Q: Which surface of the target does this antibody Fv cover?

A: It covers a largely hydrophobic helical face of the archaeal DNA/RNA-binding protein Alba, plus nearby loops and the N-terminal segment. All structures and outcomes here are computed, not measured.

Q: These are the starting sequences, numbered sequentially along each chain.

Target: MSAQPSSIYIGKKPLLNYVLAAMINFNSGVDTVILKARGNMIGKAVDVARMVIERMLNTVKIEDIKIDSEFIEQEGGGKRRVSTIEITLKHELA

Starting design: VH: QVQLQESGPGLVKPSETLSLTCTVSGGSLSNALWSWVRQPPGKGLEWIGYINYFGRTAYNPSLKSRLTISVDMSKSQFSLTLSSATAADTAVYYCARIDLSGATPFFDYWGQGTLVTVSS VL: DIVMTQSPLSLPVTPGEPASISCRSSQSLVVMFGLNLLAWYLQKPGQSPQLLIYLVSNRASGVPDRFSGSGSGTDFTLKISRVEAEDVGVYYCMQASQGPYTFGQGTRLEIK

In silico complex, binder last:
């Protein structure tokens, strides 16, 4: 019954929705939130991380950043490689 | 898609414990707050509380002294008990989800609701 | 507890005409970055509530664009630009800014 990290997939909804989701996760007692994004959403994921840290008065820290790539399907068929990011945020509860 | 279904006895005697279970299908219990909301017949909605997948809870203070919400990850279920039931606890009980991964942090899926009557 | 007060409580509407429902909170619903944690739900006859609008003005998936929400702080409004028969039911506002989460008393929309 150990806690599992919560993942938030950054998409096209307003930036502040993702900030709110991360903060609700931490307030519910989750100590680790992973922000996941790809392609043109990577900058947005960085913005979410920075704003969560600022709003949580630095009680949340970036524990890890993983950068990789994956293939996604394009309209009309075919695949292309896009960059990915996983930003691991850790709440310093103890 | 995610579906929620309440189950439990529809009739509870006064002073006994009201007990309900919500079964979640079509999705994981993680990244959400699993919630109970009730509605007395002909009246409005009252939030009862929620639980996350590792057991952390928040309760309505008006019910907190009688209330327990629990989760069983292996059965994809979460449960409600409300001890010392009275007629004021007669209501339709809904389970509902707050999704924390999709950035819609309000109740997005609801069960069909189950009526619980507290009566002799 | 934050008290949510809706008006009107009963709203008969002729099909095709607009409708407007007011929701007022006893305290500001503003949290971080100017967000107001206010949602609107519709409970159609015999059904569970369904999310219509979240964070004041964002339509939930599948909600027609005739529904719109506005407001800030303590005063919020739900508008339906052209009421249809399927819009019949009870509308609730809800705040999530401060526990316990609380709902308005409901506005019953009926076709006259």
């Amino acid at each position: 019954m150990s806690a599992q990290p919560s993942s938030i997939y950054i998409g096209k909804k307003p930036l502040l929705n993702y900030v709110l989701a991360a903060m609700i996760n931490f307030n519910s007692g989750v100590d680790t939130v992973i922000l996941k994004a790809r392609g043109n959403m990577i900058g947005k994921a960085v913005d979410v991380a920075r704003m969560v840290i600022e709003r949580m008065l630095n009680t949340v820290k970036i524990e890890d950043i993983k950068i990789d790539s994956e293939f996604i399907e394009q309209e009309g068929g075919g695949k292309r490689r896009v960059s990915t990011i996983e930003i691991t945020l850790k709440h310093e509860l103890a | 898609q995610v579906q929620l279904q309440e189950s439990g006895p529809g009739l509870v005697k006064p002073s006994e414990t009201l007990s309900l279970t919500c079964t979640v299908s079509g999705g994981s219990l993680s990244n959400a707050l699993w919630s109970w909301v009730r509605q007395p017949p002909g009246k409005g909605l009252e939030w009862i509380g929620y639980i996350n997948y590792f057991g952390r809870t928040a309760y309505n203070p008006s019910l907190k002294s009688r209330l327990t919400i629990s989760v069983d990850m292996s059965k994809s279920q979460f449960s409600l008990t409300l001890s010392s039931a009275t007629a004021a606890d007669t209501a339709v009980y809904y389970c509902a989800r707050i999704d924390l991964s999709g950035a819609t942090p309000f109740f997005d899926y609801w069960g069909q609701g189950t009526l619980v009557t507290v009566s002799s | 507890d934050i008290v949510m007060t809706q008006s009107p409580l009963s709203l008969p509407v002729t099909p095709g005409e607009p409708a407007s429902i007011s929701c007022r909170s006893s305290q500001s619903l503003v949290v971080m970055f100017g967000l107001n944690l206010l949602a609107w739900y519709l409970q159609k006859p015999g059904q569970s509530p369904q999310l219509l609008i979240y964070l004041v003005s964002n339509r939930a998936s599948g909600v027609p664009d005739r529904f719109s929400g506005s407001g800030s702080g303590t005063d919020f409004t739900l508008k339906i630009s052209r009421v249809e028969a399927e819009d019949v039911g009870v509308y609730y506002c809800m705040q999530a800014s401060q526990g316990p989460y609380t709902f308005g008393q409901g506005t019953r929309l009926e076709i006259k």

Consider VH P105R in CDR-H3, where proline rests against target L20 and I24. Does it raise, lower or preserve binding?

A: It lowers predicted binding sharply, and no reliable pose emerges. A long, charged side chain probably suits this hydrophobic patch poorly.

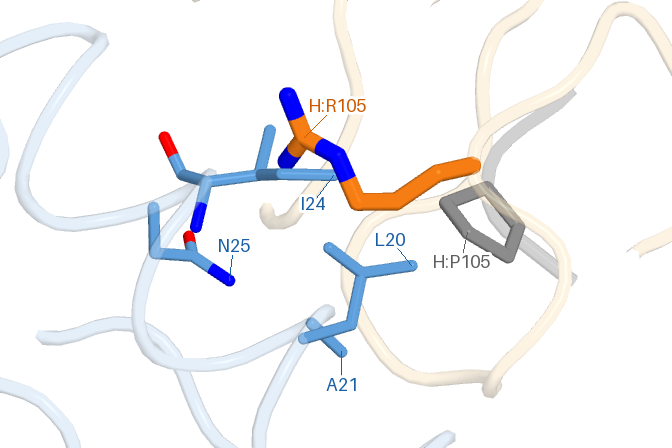
VH P105R overlaid on the earlier pose near target L20 and I24, with the old side chain gray, the new one orange and target residues blue. Only one of the repeated predictions is pictured each time, with dashes for its possible hydrogen bonds; only those that persist from model to model count as bonds in the text.

Q: VL F33 in CDR-L1 contacts target L16, M51 and R55. What happens with F33S?

A: Predicted binding weakens, and the placement becomes uncertain. Serine is likely too small and polar to replace the ring's packing.

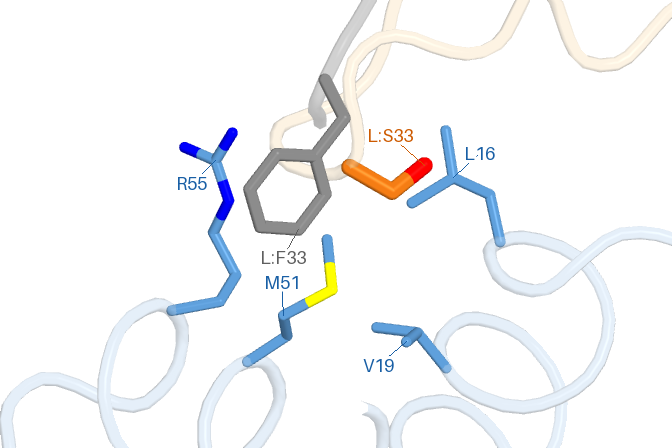
VL F33S overlaid on the earlier pose near target L16, M51 and R55.

Q: VH N52 in CDR-H2 hydrogen-bonds to the side chain and backbone of target S28. Does N52F outperform the best design so far?

A: No, it is predicted to underperform, with no dependable pose. Phenylalanine cannot make those bonds, which may explain the loss.

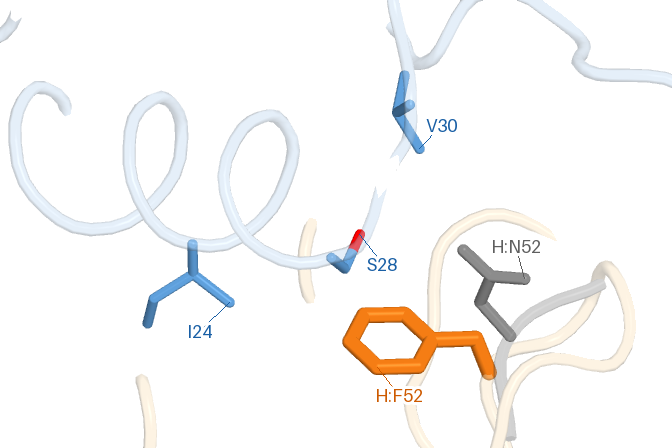
VH N52F with target I24, S28 and V30.

Q: VH A103 in CDR-H3 nestles against target K13, N17 and Y18. Is A103F an upgrade?

A: No, it's a predicted downgrade. The new contacts are uncertain, but the space may be too tight for a ring.

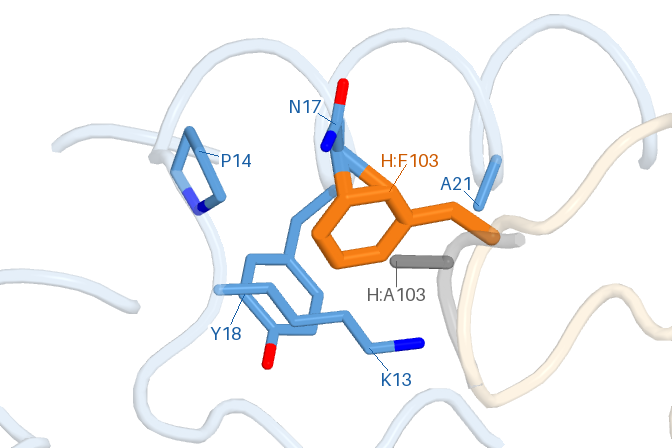
VH A103F with target K13, N17 and Y18.

Q: VH Y53 in CDR-H2 touches target Q4 and hydrogen-bonds to its backbone. Is it fair to say Y53S binds better?

A: No, predicted binding is on par, so tyrosine stays. Serine makes no consistent contact, suggesting that these Q4 interactions contribute little.

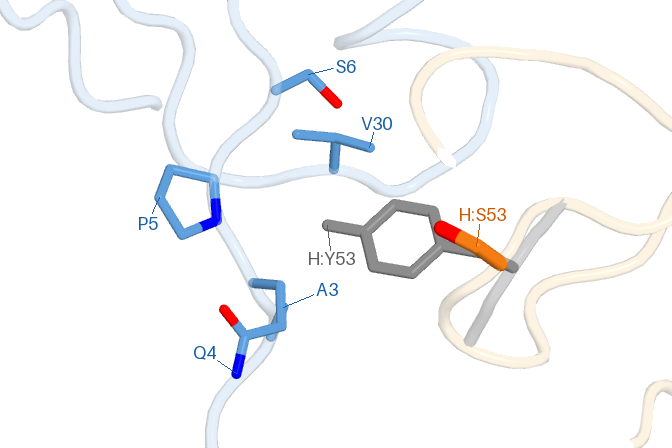
VH Y53S with target A3, Q4 and V30.

Q: VH S101 in CDR-H3 grazes target S7, I8 and Y9. Compared with the best design so far, does S101T improve binding?

A: No, the two are predicted to bind alike, and serine stays. Threonine brushes the same residues plus Y18, while the VL V31 backbone gains a hydrogen bond to target R55. The extra methyl apparently adds little.

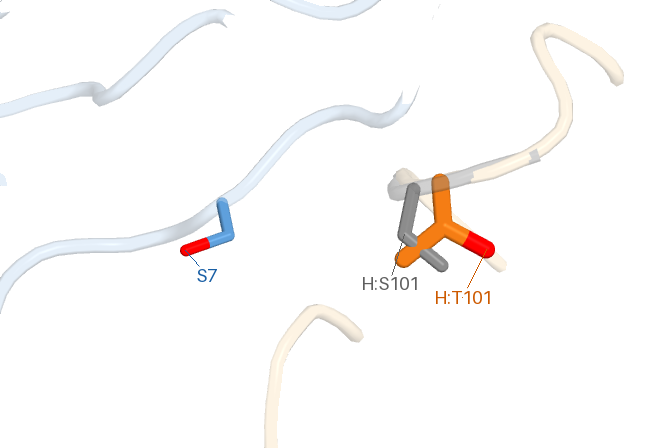
VH S101T with target S7.

Q: Consider VH N52D, at the asparagine bonded to target S28. Does binding rise, fall or hold?

A: It falls steeply in the prediction, with no trustworthy pose. Aspartate is similar in size but adds a charge and, like phenylalanine, lacks a side-chain hydrogen-bond donor. Both trials suggest that the amide matters.

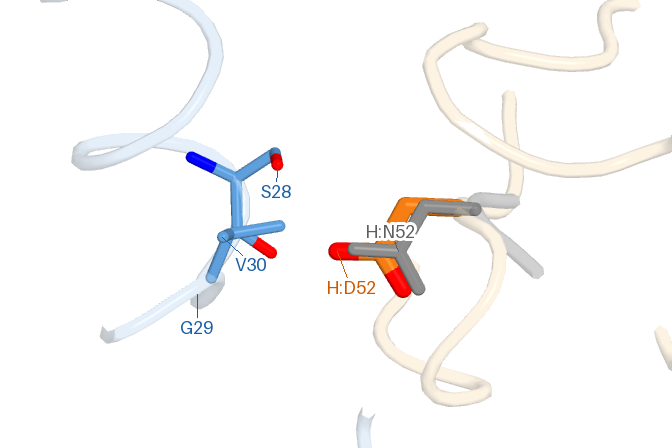
VH N52D overlaid on the earlier pose near target S28, G29 and V30.

Q: VL M32 in CDR-L1 lies against target V19, L20, M23 and R55. What happens if we go with M32F?

A: Predicted binding improves, and the change is carried forward. Phenylalanine meets the same four residues, and VL F33 gains contact with target V19. A rigid ring probably fills this patch better than flexible methionine.

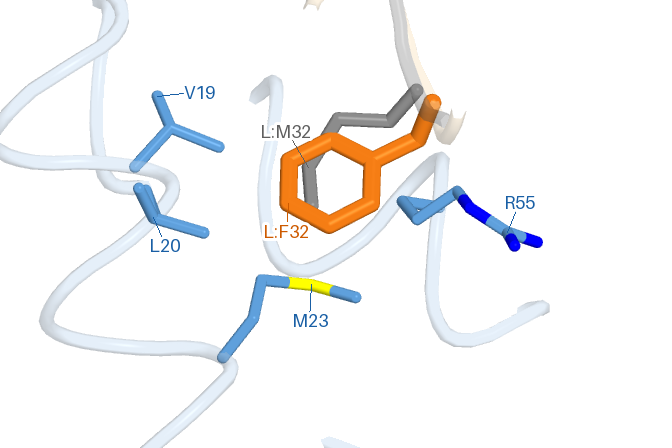
VL M32F with target V19, L20, M23 and R55.

Q: In this design, VH S101 shares a backbone-to-backbone hydrogen bond with target Y9. Does S101I outperform it?

A: No, it is expected to underperform. Isoleucine only skims target S7 and I8, and CDR-H2 contacts shift around target Q4, S28 and G29. Losing the Y9 bond may be the cost.

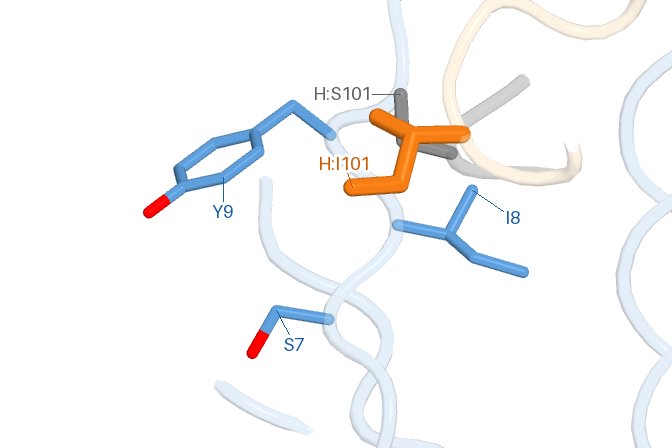
VH S101I with target S7, I8 and Y9.

Q: VH G102 in CDR-H3 just reaches target A21. Is G102A an upgrade?

A: No, it's a computed downgrade. Alanine finds no lasting contact, and the loop may need glycine's small size or backbone freedom.

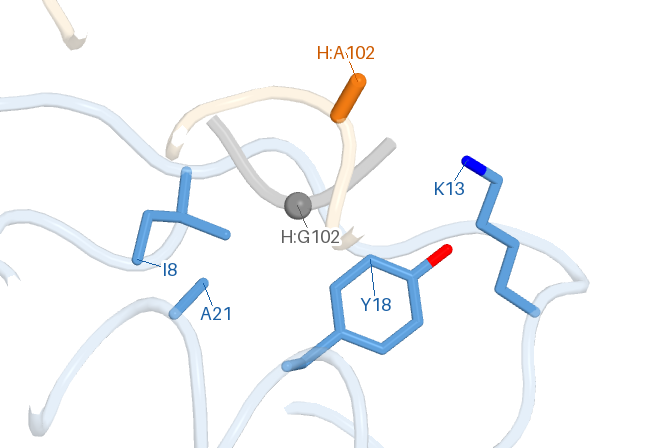
VH G102A with target K13, Y18 and A21.

Q: VL L35 in CDR-L1 currently contacts target L16. Is it true that L35F beats the best design so far?

A: No, its predicted binding is weaker. The ring reaches target L16 and L20, and a little packing is gained elsewhere, but hydrogen bonds from VH N31 to target S6 and from VH N52 to the target S28 backbone disappear. The added bulk may shift how the Fv sits.

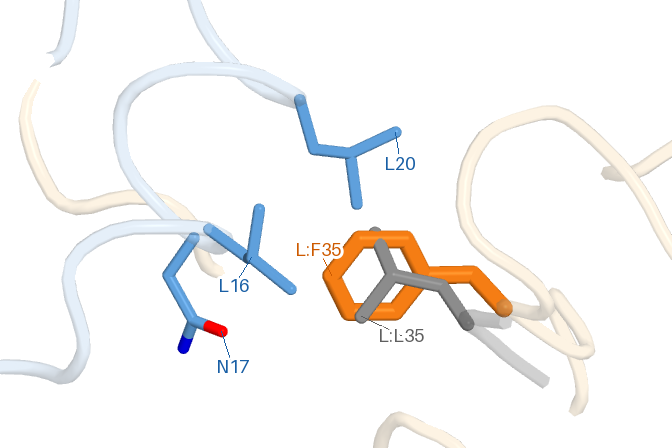
VL L35F with target L16, N17 and L20.

Q: VH L100 in CDR-H3 presses against target I24 and N25, and its backbone hydrogen-bonds to N25. By comparison, does L100E bind better?

A: No, predicted binding declines greatly, and the pose is unresolved. Burying a charge beside I24 in place of leucine is probably costly.

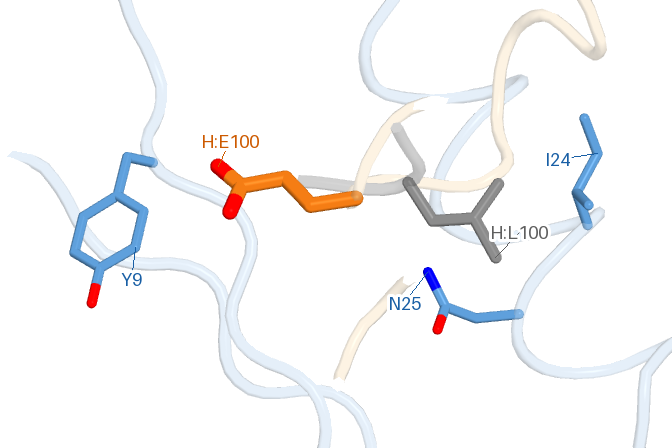
VH L100E overlaid on the earlier pose near target Y9, I24 and N25.

Q: Consider VL N58E in CDR-L2, where asparagine lightly brushes target P14. Does it raise, lower or preserve binding?

A: It raises predicted binding and is kept alongside VL M32F. Glutamate sits more fully against P14, probably through its longer reach. Its charge may also suit the nearby target K13, though no salt bridge appears.

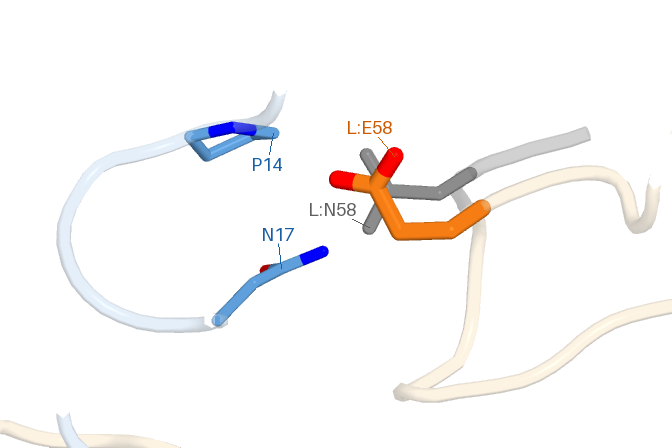
VL N58E with target P14 and N17.

Q: VH N31 in CDR-H1 touches and hydrogen-bonds to target S6. What happens with N31D?

A: Modelled binding improves, so this change stays too. Aspartate itself holds no regular contact. Elsewhere, VH N52 gains a hydrogen bond to target S28, VH S101 settles against target Y9, and VL framework residue Y54 switches its hydrogen bond from target K13 to N17. VH L100 loses its backbone bond to target N25. These shifts don't clearly explain the gain.

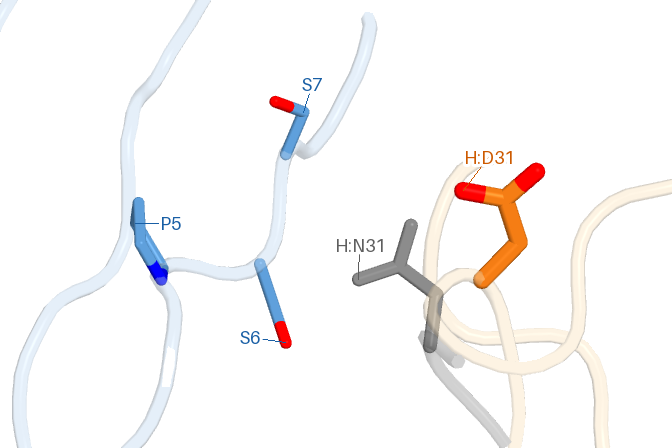
VH N31D with target P5, S6 and S7.

Q: VH F54 in CDR-H2 covers target A3, G29 and V30. Does F54I outperform the best design so far?

A: Yes, it is predicted to, and it is retained. Isoleucine contacts only V30. New hydrogen bonds link VH S30 to the target Q4 backbone and VL E58 to target N17, while VH Y53 lets go of Q4. The smaller side chain may let the loops settle better.

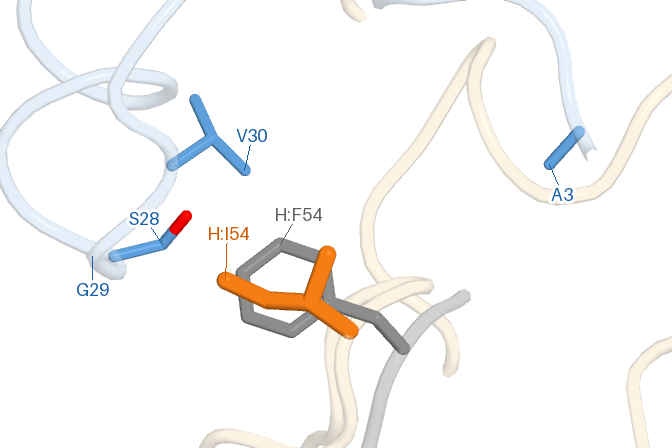
VH F54I with target A3, G29 and V30.

Q: VH S101 now has both packing and a backbone bond with target Y9. Is S101I an upgrade in this setting?

A: No, it's a predicted sideways move, so serine remains. Isoleucine contacts target S7 and Y9 and keeps the backbone bond, which may be why it is tolerated this time.

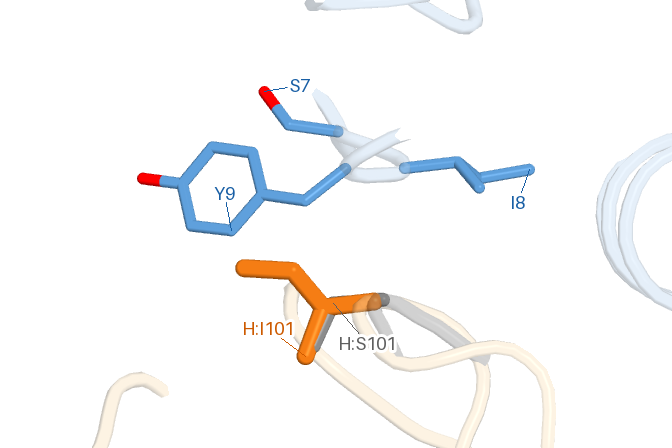
VH S101I with target S7, I8 and Y9.

Q: Which design is best overall?

A: The one combining VH N31D and F54I with VL M32F and N58E. It is predicted to bind far better than the start, with a confidently modelled interface.

Final design: VH: QVQLQESGPGLVKPSETLSLTCTVSGGSLSDALWSWVRQPPGKGLEWIGYINYIGRTAYNPSLKSRLTISVDMSKSQFSLTLSSATAADTAVYYCARIDLSGATPFFDYWGQGTLVTVSS VL: DIVMTQSPLSLPVTPGEPASISCRSSQSLVVFFGLNLLAWYLQKPGQSPQLLIYLVSERASGVPDRFSGSGSGTDFTLKISRVEAEDVGVYYCMQASQGPYTFGQGTRLEIK

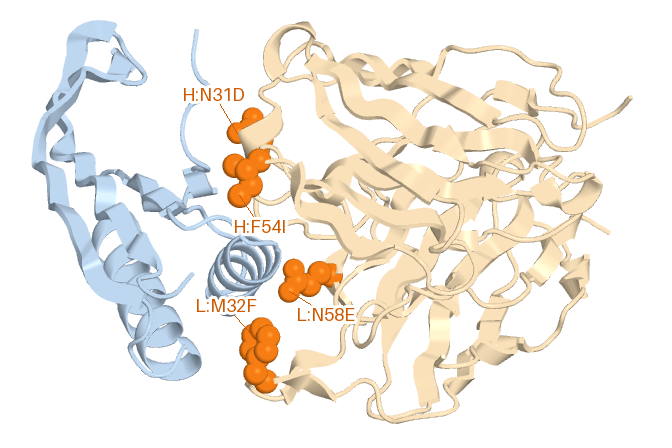
The final complex, with the target pale blue, the binder pale orange and the side chains that differ from the start as orange spheres.

Q: What does this target want from a binder?

A: The predictions favor hydrophobic cover for the helical face around target L16, L20, M23 and I24. That means aromatic rings at VL 32 and 33, leucines at VL 35 and VH 100, and proline at VH 105. VL L37 and L55 also meet target L20, though neither is varied.

Around that core, they favor an amide at VH 52 for target S28, glutamate at VL 58 for target P14 and N17, and isoleucine at VH 54 for target V30. Aspartate at VH 31 is preferred for less clear reasons. CDR-H3 does best with the small VH G102 and A103, while VH 101 seems tolerant provided its contact with target Y9 survives.

They argue against charge at VH 100 or 105, replacing the VH 52 amide, shrinking VL 33 to a polar residue, and adding bulk at VH 102, VH 103 or VL 35.